The target was a nucleotide pyrophosphohydrolase from Gammaproteobacteria.

Target sequence (residues written without a prefix): MNLLEKVLFLEQEAADFGFQWETTAQIIEQIQSECMEISEHLQSKQSMNQSGLQEEIGDLLHAVFSLCVYCQFSPQDTLKKTLEKFERRLQAVKTVAKEKKLNNLQGQSFDELMLIWNLAKKRVG

Starting antibody Fv (heavy chain H: and light chain L:, each numbered sequentially): VH: QVQLVQSGAEVKKPGASVKVSCKASGYNITEFYMHWVRQAPGQGLEWMGRIGGRPQFVKYAPRLQDRVTMTRDTSTSTVYMELSSLRSEDTAVYYCARLAVVFEPYWGQGTTVTVSS VL: DVVMTQSPLSLPVTLGQPASISCKSSQSLQTSKGPNYLNWFQQRPGQSPRRLIYWASRRASGVPDRFSGSGSGTDFTLKISRVEAEDVGVYYCMQTFSARDTFGQGTRLEIK

Folding the sequences together gives this model.
Amino acid sequence: MNLLEKVLFLEQEAADFGFQWETTAQIIEQIQSECMEISEHLQSKQSMNQSGLQEEIGDLLHAVFSLCVYCQFSPQDTLKKTLEKFERRLQAVKTVAKEKKLNNLQGQSFDELMLIWNLAKKRVG
Amino acid sequence: QVQLVQSGAEVKKPGASVKVSCKASGYNITEFYMHWVRQAPGQGLEWMGRIGGRPQFVKYAPRLQDRVTMTRDTSTSTVYMELSSLRSEDTAVYYCARLAVVFEPYWGQGTTVTVSS
Amino acid sequence: DVVMTQSPLSLPVTLGQPASISCKSSQSLQTSKGPNYLNWFQQRPGQSPRRLIYWASRRASGVPDRFSGSGSGTDFTLKISRVEAEDVGVYYCMQTFSARDTFGQGTRLEIK
Repeated sequence: MNLLEKVLFLEQEAADFGFQWETTAQIIEQIQSECMEISEHLQSKQSMNQSGLQEEIGDLLHAVFSLCVYCQFSPQDTLKKTLEKFERRLQAVKTVAKEKKLNNLQGQSFDELMLIWNLAKKRVG
Repeated sequence: QVQLVQSGAEVKKPGASVKVSCKASGYNITEFYMHWVRQAPGQGLEWMGRIGGRPQFVKYAPRLQDRVTMTRDTSTSTVYMELSSLRSEDTAVYYCARLAVVFEPYWGQGTTVTVSS
Repeated sequence: DVVMTQSPLSLPVTLGQPASISCKSSQSLQTSKGPNYLNWFQQRPGQSPRRLIYWASRRASGVPDRFSGSGSGTDFTLKISRVEAEDVGVYYCMQTFSARDTFGQGTRLEIK
């Protein structure tokens, strides 16, 4: 059983036991609270605690997949669709870079990267 | 834009029931709790209960749980609150509200229910 | 149920002066890793309530920055740095930690 199948299985097991979400808004609130915890961790003088940060990011990933399952989507299908879209766009980014005579995008400013990204999105969807 | 529009004022006798409607527009009512909050004249806010994304997800204030029923009709985007065995102390303005914390809150305009003999 | 206790219940304030309202809960409103599930609402005369603060200290959209919230666990405070005439009304704290929400009794803010 891969991890995405395990997420679905555990969410279903929890719901069968009565541990379940009651609204999508409730899950969104949880996602935003996890984002707040990550932000607070990154701003503290203890930002070097990589194990704690990793755990908080894991909690965020879980909350996002809880929303996915609550909405009756497969975590695996959902992630697959998103990665196919990113792969398509990443190939378009490489094509734009080649048109601009760039071997890679190292050294480009973030603004330049976003312009290329937005152009790639327009080309391939 | 989100709007919550409630049914009109009601005058009832003790022992009767009242059913207040709250029609929501601008969002899907299955995605949020709808809360009911009442306010007796000159008094503070009293939380009555909420109904969740599915009709079985209801929670009522303990003092009211034997007399209050909350339901919804997704086809008309409407939530209902019914309070039975009315008493004079049930005279209040009744509000429906969407109060999800990280989302913009919305309140209905309020429904005045007057219980008098 | 979680009991929410506000003080003072009546708060006369001179225009331009600060105001402070206390709210205490009968149990902690914070999980070990989560926010404090404490809200502040303002109800102006003749109007529906309006959320000012959520998660004890986060200002809701469109709320002036003279409003601030603080506190954690069981003790919370709403502050208004400079009271304006439009701030007249009743202020309620409300907890959403338990499945059954509860309000404080309200604090009536009036201009002296």

Every structure and binding effect described here was predicted by computation, not measured.

The first trial made the change L:W55T in the starting design, which served as the reference until a variant beat it. The tryptophan, in CDR-L2, lay against Q32, S33 and M36 on a target helix. Predicted affinity stayed about the same, and the change was not kept. Threonine made no steady contact and a few other contacts lapsed, but H:Y33 reached Q26 and H:R54 reached Y70, which may have offset the losses.

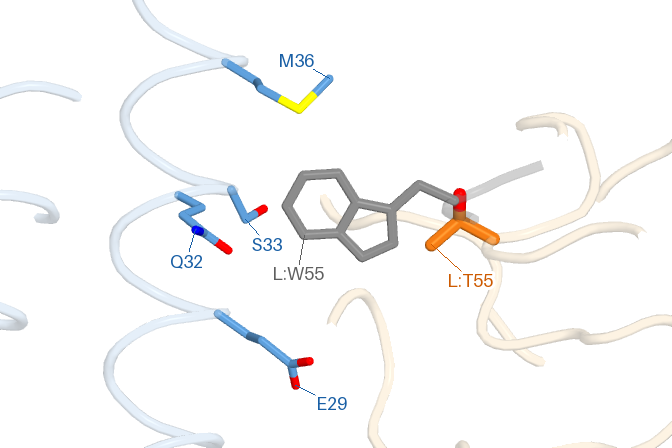
L:W55T beside target E29, Q32, S33 and M36, with the old side chain in gray, the new one in orange and target residues in blue. The close-ups each come from a single predicted structure, whose polar contacts are dashed; only those that persist from model to model count as bonds in the text.

Trial 2 tested H:Y33H in CDR-H1, where tyrosine hydrogen-bonded to E22 and rested against E22 and T23 in a target loop. The variant outperformed the reference in silico and replaced it. Histidine preserved those contacts and also touched Q26, so its smaller polar ring probably fitted more comfortably while still giving the carboxylate a partner.

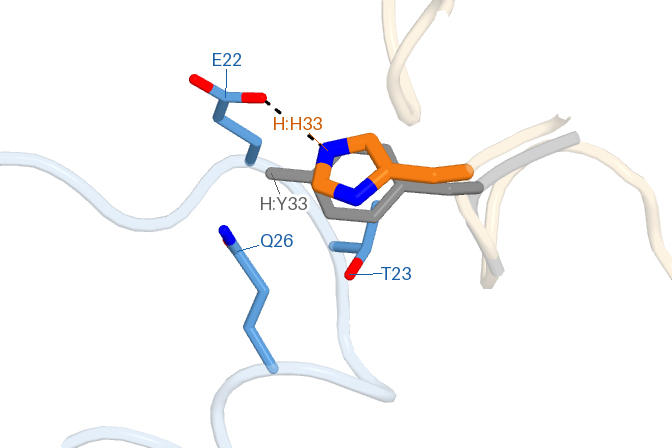
H:Y33H with target E22, T23 and Q26.

In trial 3, H:R54N replaced a CDR-H2 arginine that only grazed E22. Predicted affinity hardly moved, so arginine stayed. Asparagine was just as marginal, suggesting that neither side chain contributed much in this pose.

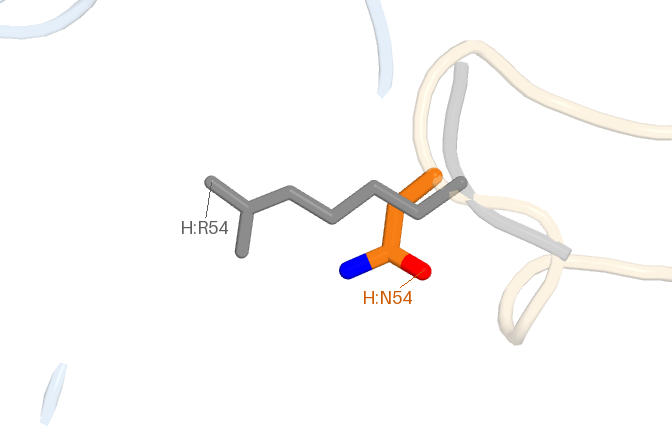
H:R54N, with no target residue near enough to be drawn.

Trial 4 combined H:G53S+H:F103L. The CDR-H2 glycine shared a backbone hydrogen bond with E22, and the CDR-H3 phenylalanine covered A25 and I28. The pair underperformed badly in silico and was dropped. No reliable pose emerged. Serine may have strained a turn suited to glycine, or leucine may have covered the hydrophobic patch poorly, but the two effects could not be separated.

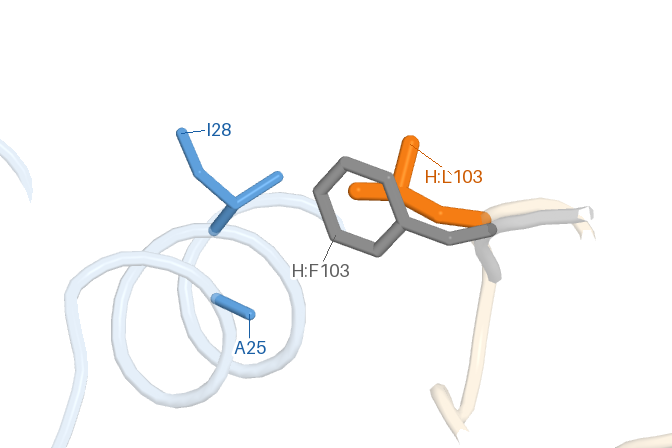
H:F103L with target A25 and I28, the variant superimposed on the reference pose.

Next, H:F32G removed the CDR-H1 ring that sat against A25. Predicted affinity was far lower, and the reference stood. The variant could not be placed with confidence; plausibly, glycine both left a cavity and loosened the loop.

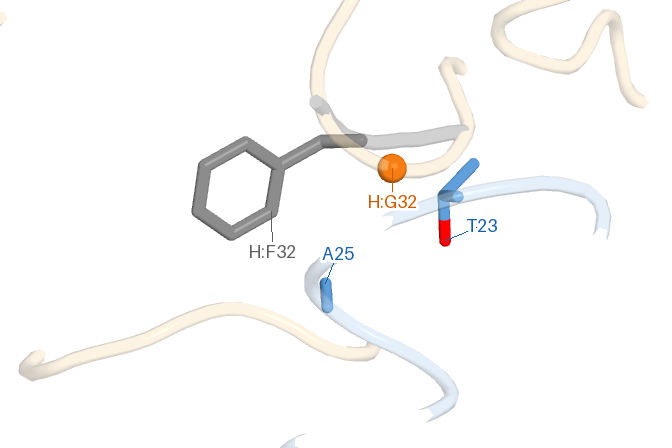
H:F32G with target T23 and A25, the variant superimposed on the reference pose.

Trial 6 made L:P35Y in CDR-L1, where proline nestled against S33 and M36. This variant underperformed by a wide margin in silico and was discarded. Its binding geometry was uncertain, but a bulky tyrosine might have crowded the helix while giving up proline's restraint on the backbone.

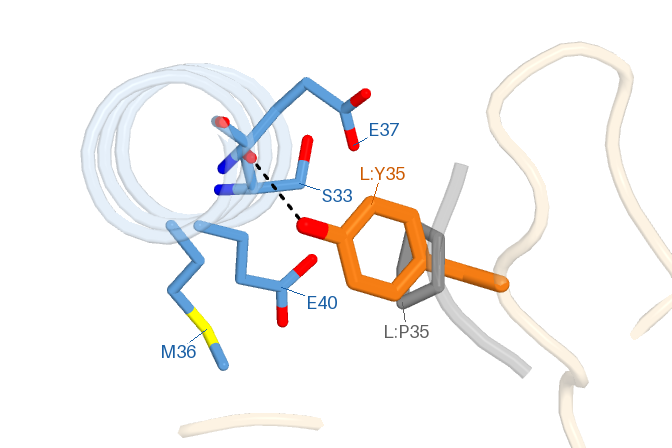
L:P35Y with target S33, M36, E37 and E40.

Trial 7 returned to the phenylalanine against A25 with H:F32M. Predicted affinity came out much lower, so phenylalanine remained. Again there was no dependable pose. Since neither glycine nor a flexible hydrophobic chain could stand in, the ring's shape probably mattered, perhaps as a support for CDR-H1.

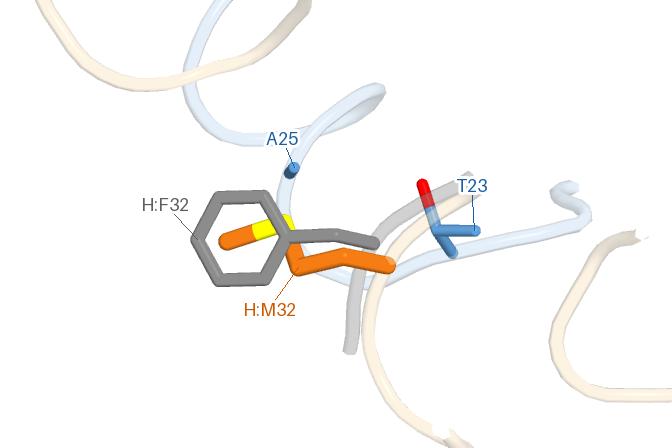
H:F32M with target T23 and A25, the variant superimposed on the reference pose.

L:R58K, in trial 8, exchanged a CDR-L2 arginine that leaned on M36. The variant was about level with the reference in silico and was not adopted. Lysine held no lasting contact with the target, which suggested that the arginine's contact was worth little.

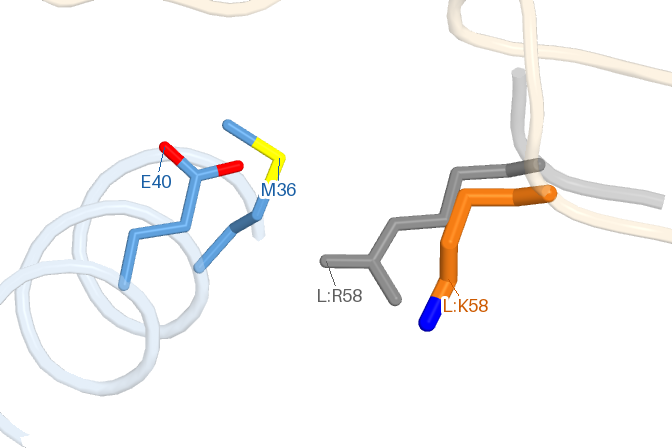
L:R58K with target M36 and E40.

Trial 9 introduced H:H33P at the histidine that hydrogen-bonded to E22 and touched T23 and Q26. Predicted affinity was sharply lower, and histidine stayed. No trustworthy pose was obtained. Proline cannot donate that hydrogen bond and may also have distorted the loop.

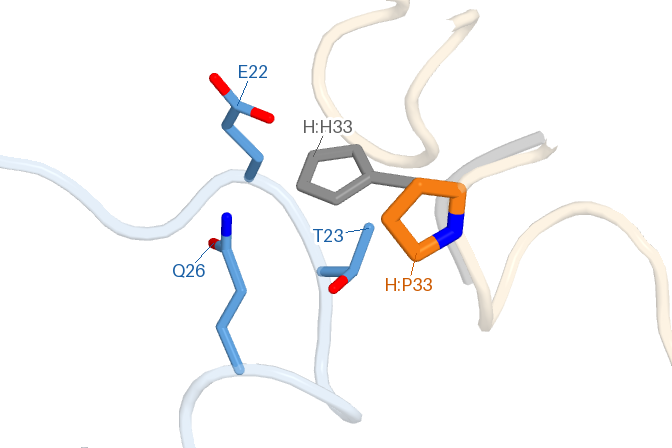
H:H33P with target E22, T23 and Q26.

In trial 10, L:G34K added a side chain where a CDR-L1 glycine had only brushed E37. Predicted affinity was higher, and this variant became the reference. The lysine formed salt bridges with target E34 and E37, about a helical turn apart. L:K33 lost its bridge to E55, and the backbone bond to E22 passed from H:G53 to H:R54. Placing a positive charge between neighboring carboxylates apparently outweighed the loss.

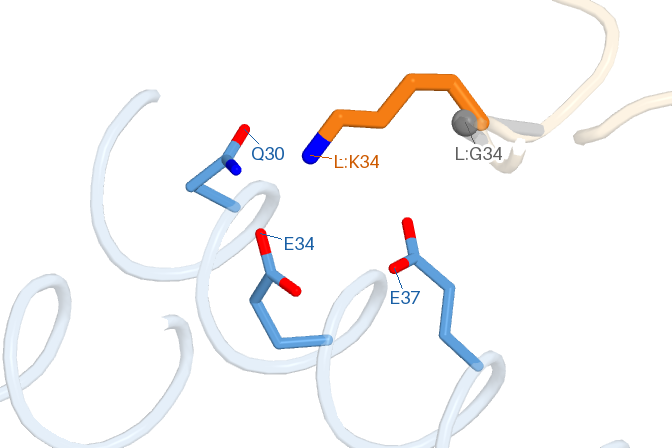
L:G34K with target Q30, E34 and E37.

Trial 11 tested H:H33A+H:F57V. The histidine engaged E22, T23 and Q26, while the CDR-H2 phenylalanine lay over Q20 and E22. The combination underperformed in silico and was set aside. Alanine merely skimmed T23, and valine retained E22 but not Q20. Both changes thinned the contact with the target loop, so either could have contributed.

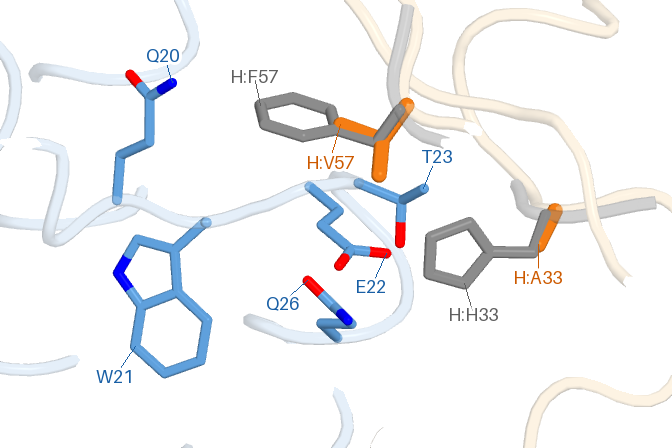
H:H33A+H:F57V with target Q20, W21, E22, T23 and Q26.

Trial 12 applied H:H33A alone to the same histidine. Predicted affinity was again lower than for the reference, which was retained. Only a faint contact with T23 survived at this position, and H:R54 also lost its backbone bond to E22. Removing the histidine was therefore costly by itself, probably through a looser hold on E22, while the effect of H:F57V remained unresolved.

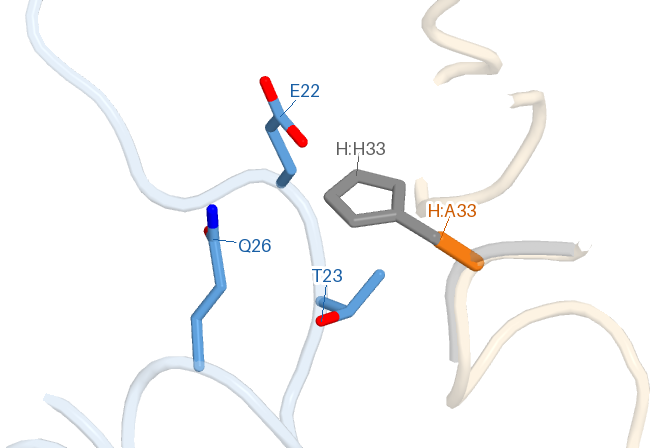
H:H33A with target E22, T23 and Q26.

Trial 13 paired H:E31D+L:Y37K. The CDR-H1 glutamate touched and hydrogen-bonded to T24 and made a backbone bond with A25; the CDR-L1 tyrosine scarcely reached E29. The variant outperformed the reference in silico, and both changes were carried forward. Aspartate kept the glutamate's contacts, lysine formed a salt bridge with E29, and H:R54 gained a hydrogen bond to T24. The new charge pair was a plausible explanation, but neither change was tested alone.

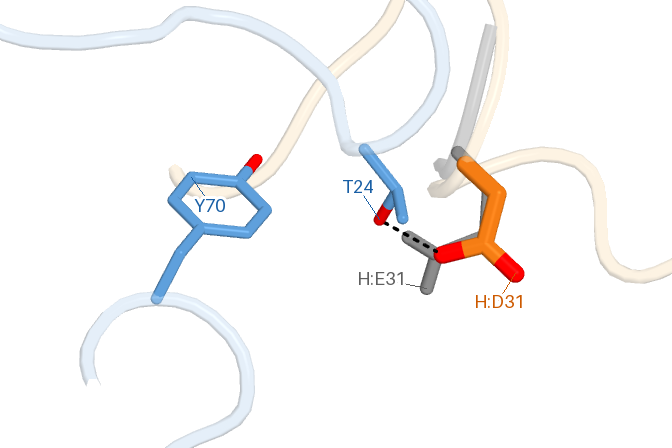
H:E31D with target T24 and Y70.

In trial 14, H:D31Y replaced that aspartate, which was bonded to T24 and A25. The result was lower predicted affinity, so aspartate stayed. Tyrosine still touched T24, but its hydrogen bonds ran only through the backbone. H:R54 also lost its bonds to E22, T24 and Y70, although H:G53 regained the one to E22. The large ring seemed to unsettle a polar network that accommodated a short side chain.

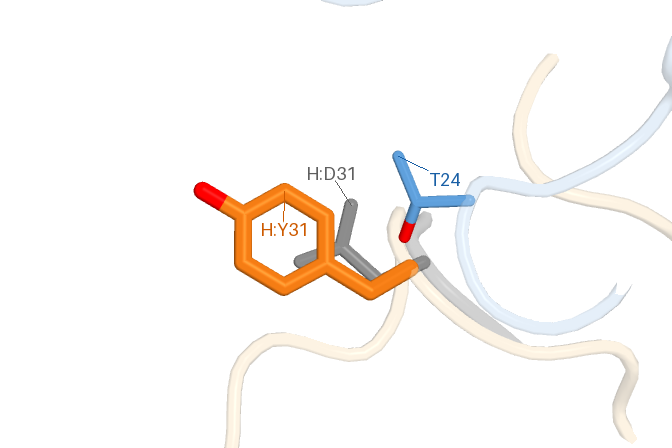
H:D31Y with target T24.

Trial 15 made L:W55L. In this reference, the tryptophan hydrogen-bonded to E29 and spread across E29, Q32, S33 and M36. Predicted affinity was far lower, and the change was rejected. Leucine only grazed M36, and heavy-chain contacts shifted, with H:R54 losing its bonds to E22 and T24. Threonine had been tolerated here in the starting design, where tryptophan lacked the E29 contact. The ring may have become more important as the interface changed, although the two substitutions were never compared in the same background.

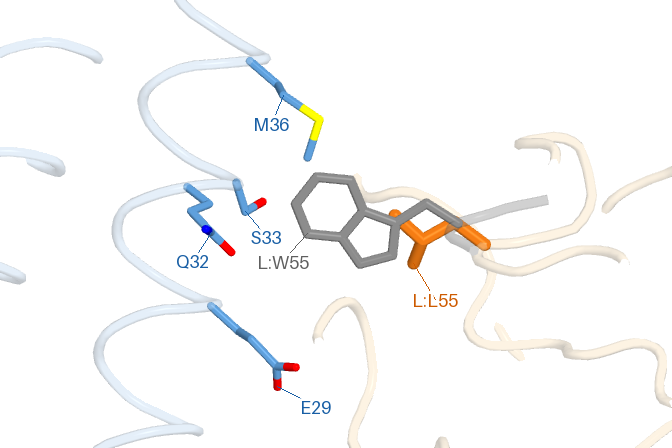
L:W55L with target E29, Q32, S33 and M36.

Trial 16 combined H:H33F+H:R54V. The histidine hydrogen-bonded to E22 and touched T23, while the arginine bonded to E22, T24 and Y70. The pair underperformed in silico, leaving the reference unchanged. Phenylalanine lay against E22 and T23 without the hydrogen bond, and valine kept only a backbone bond to Y70. Lost polar contacts were the likely cause, though each change's share was unknown.

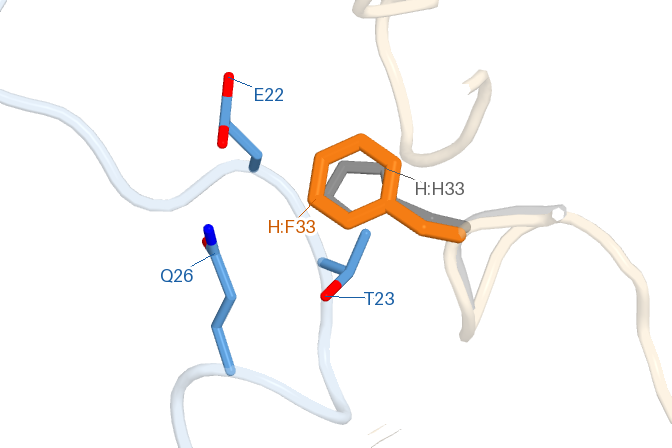
H:H33F with target E22, T23 and Q26.

The best design overall was the one from trial 13, carrying H:E31D+H:Y33H+L:G34K+L:Y37K. It far outperformed the start in silico, and its interface was predicted with moderate confidence.

Final sequence: VH: QVQLVQSGAEVKKPGASVKVSCKASGYNITDFHMHWVRQAPGQGLEWMGRIGGRPQFVKYAPRLQDRVTMTRDTSTSTVYMELSSLRSEDTAVYYCARLAVVFEPYWGQGTTVTVSS VL: DVVMTQSPLSLPVTLGQPASISCKSSQSLQTSKKPNKLNWFQQRPGQSPRRLIYWASRRASGVPDRFSGSGSGTDFTLKISRVEAEDVGVYYCMQTFSARDTFGQGTRLEIK

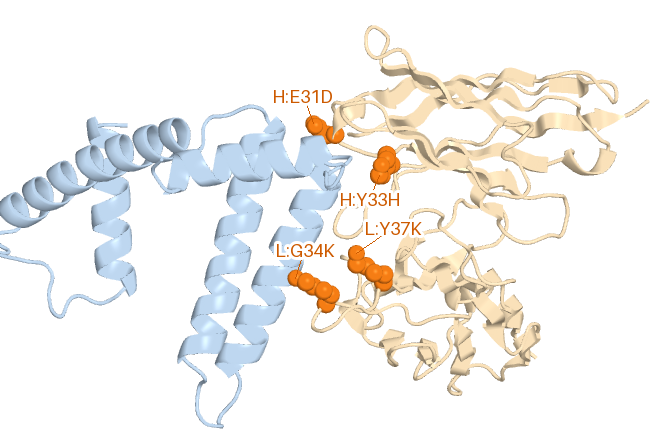
The whole final complex, with the target in pale blue, the binder in pale orange and the side chains that differ from the start as orange spheres.

For this target, the predictions favored positive charge facing the acidic helix, with L:K34 between E34 and E37 and, less certainly, L:K37 beside E29. Along the same helix they favored compact L:P35 and, in the later background, the broad ring of L:W55. Around target E22 to A25, they preferred a small hydrogen-bonding ring at H:33, phenylalanine at H:32 and an acidic residue over tyrosine at H:31. H:R50 paired with E22, H:R54 reached T24 and Y70, and H:F57, H:V101, H:V102 and H:F103 supplied nonpolar packing, though their individual value in the final design was not established. The predictions argued against replacing the ring at H:32, giving up the hydrogen bond at H:33, adding bulk at L:35, or shrinking L:W55 once it engaged E29.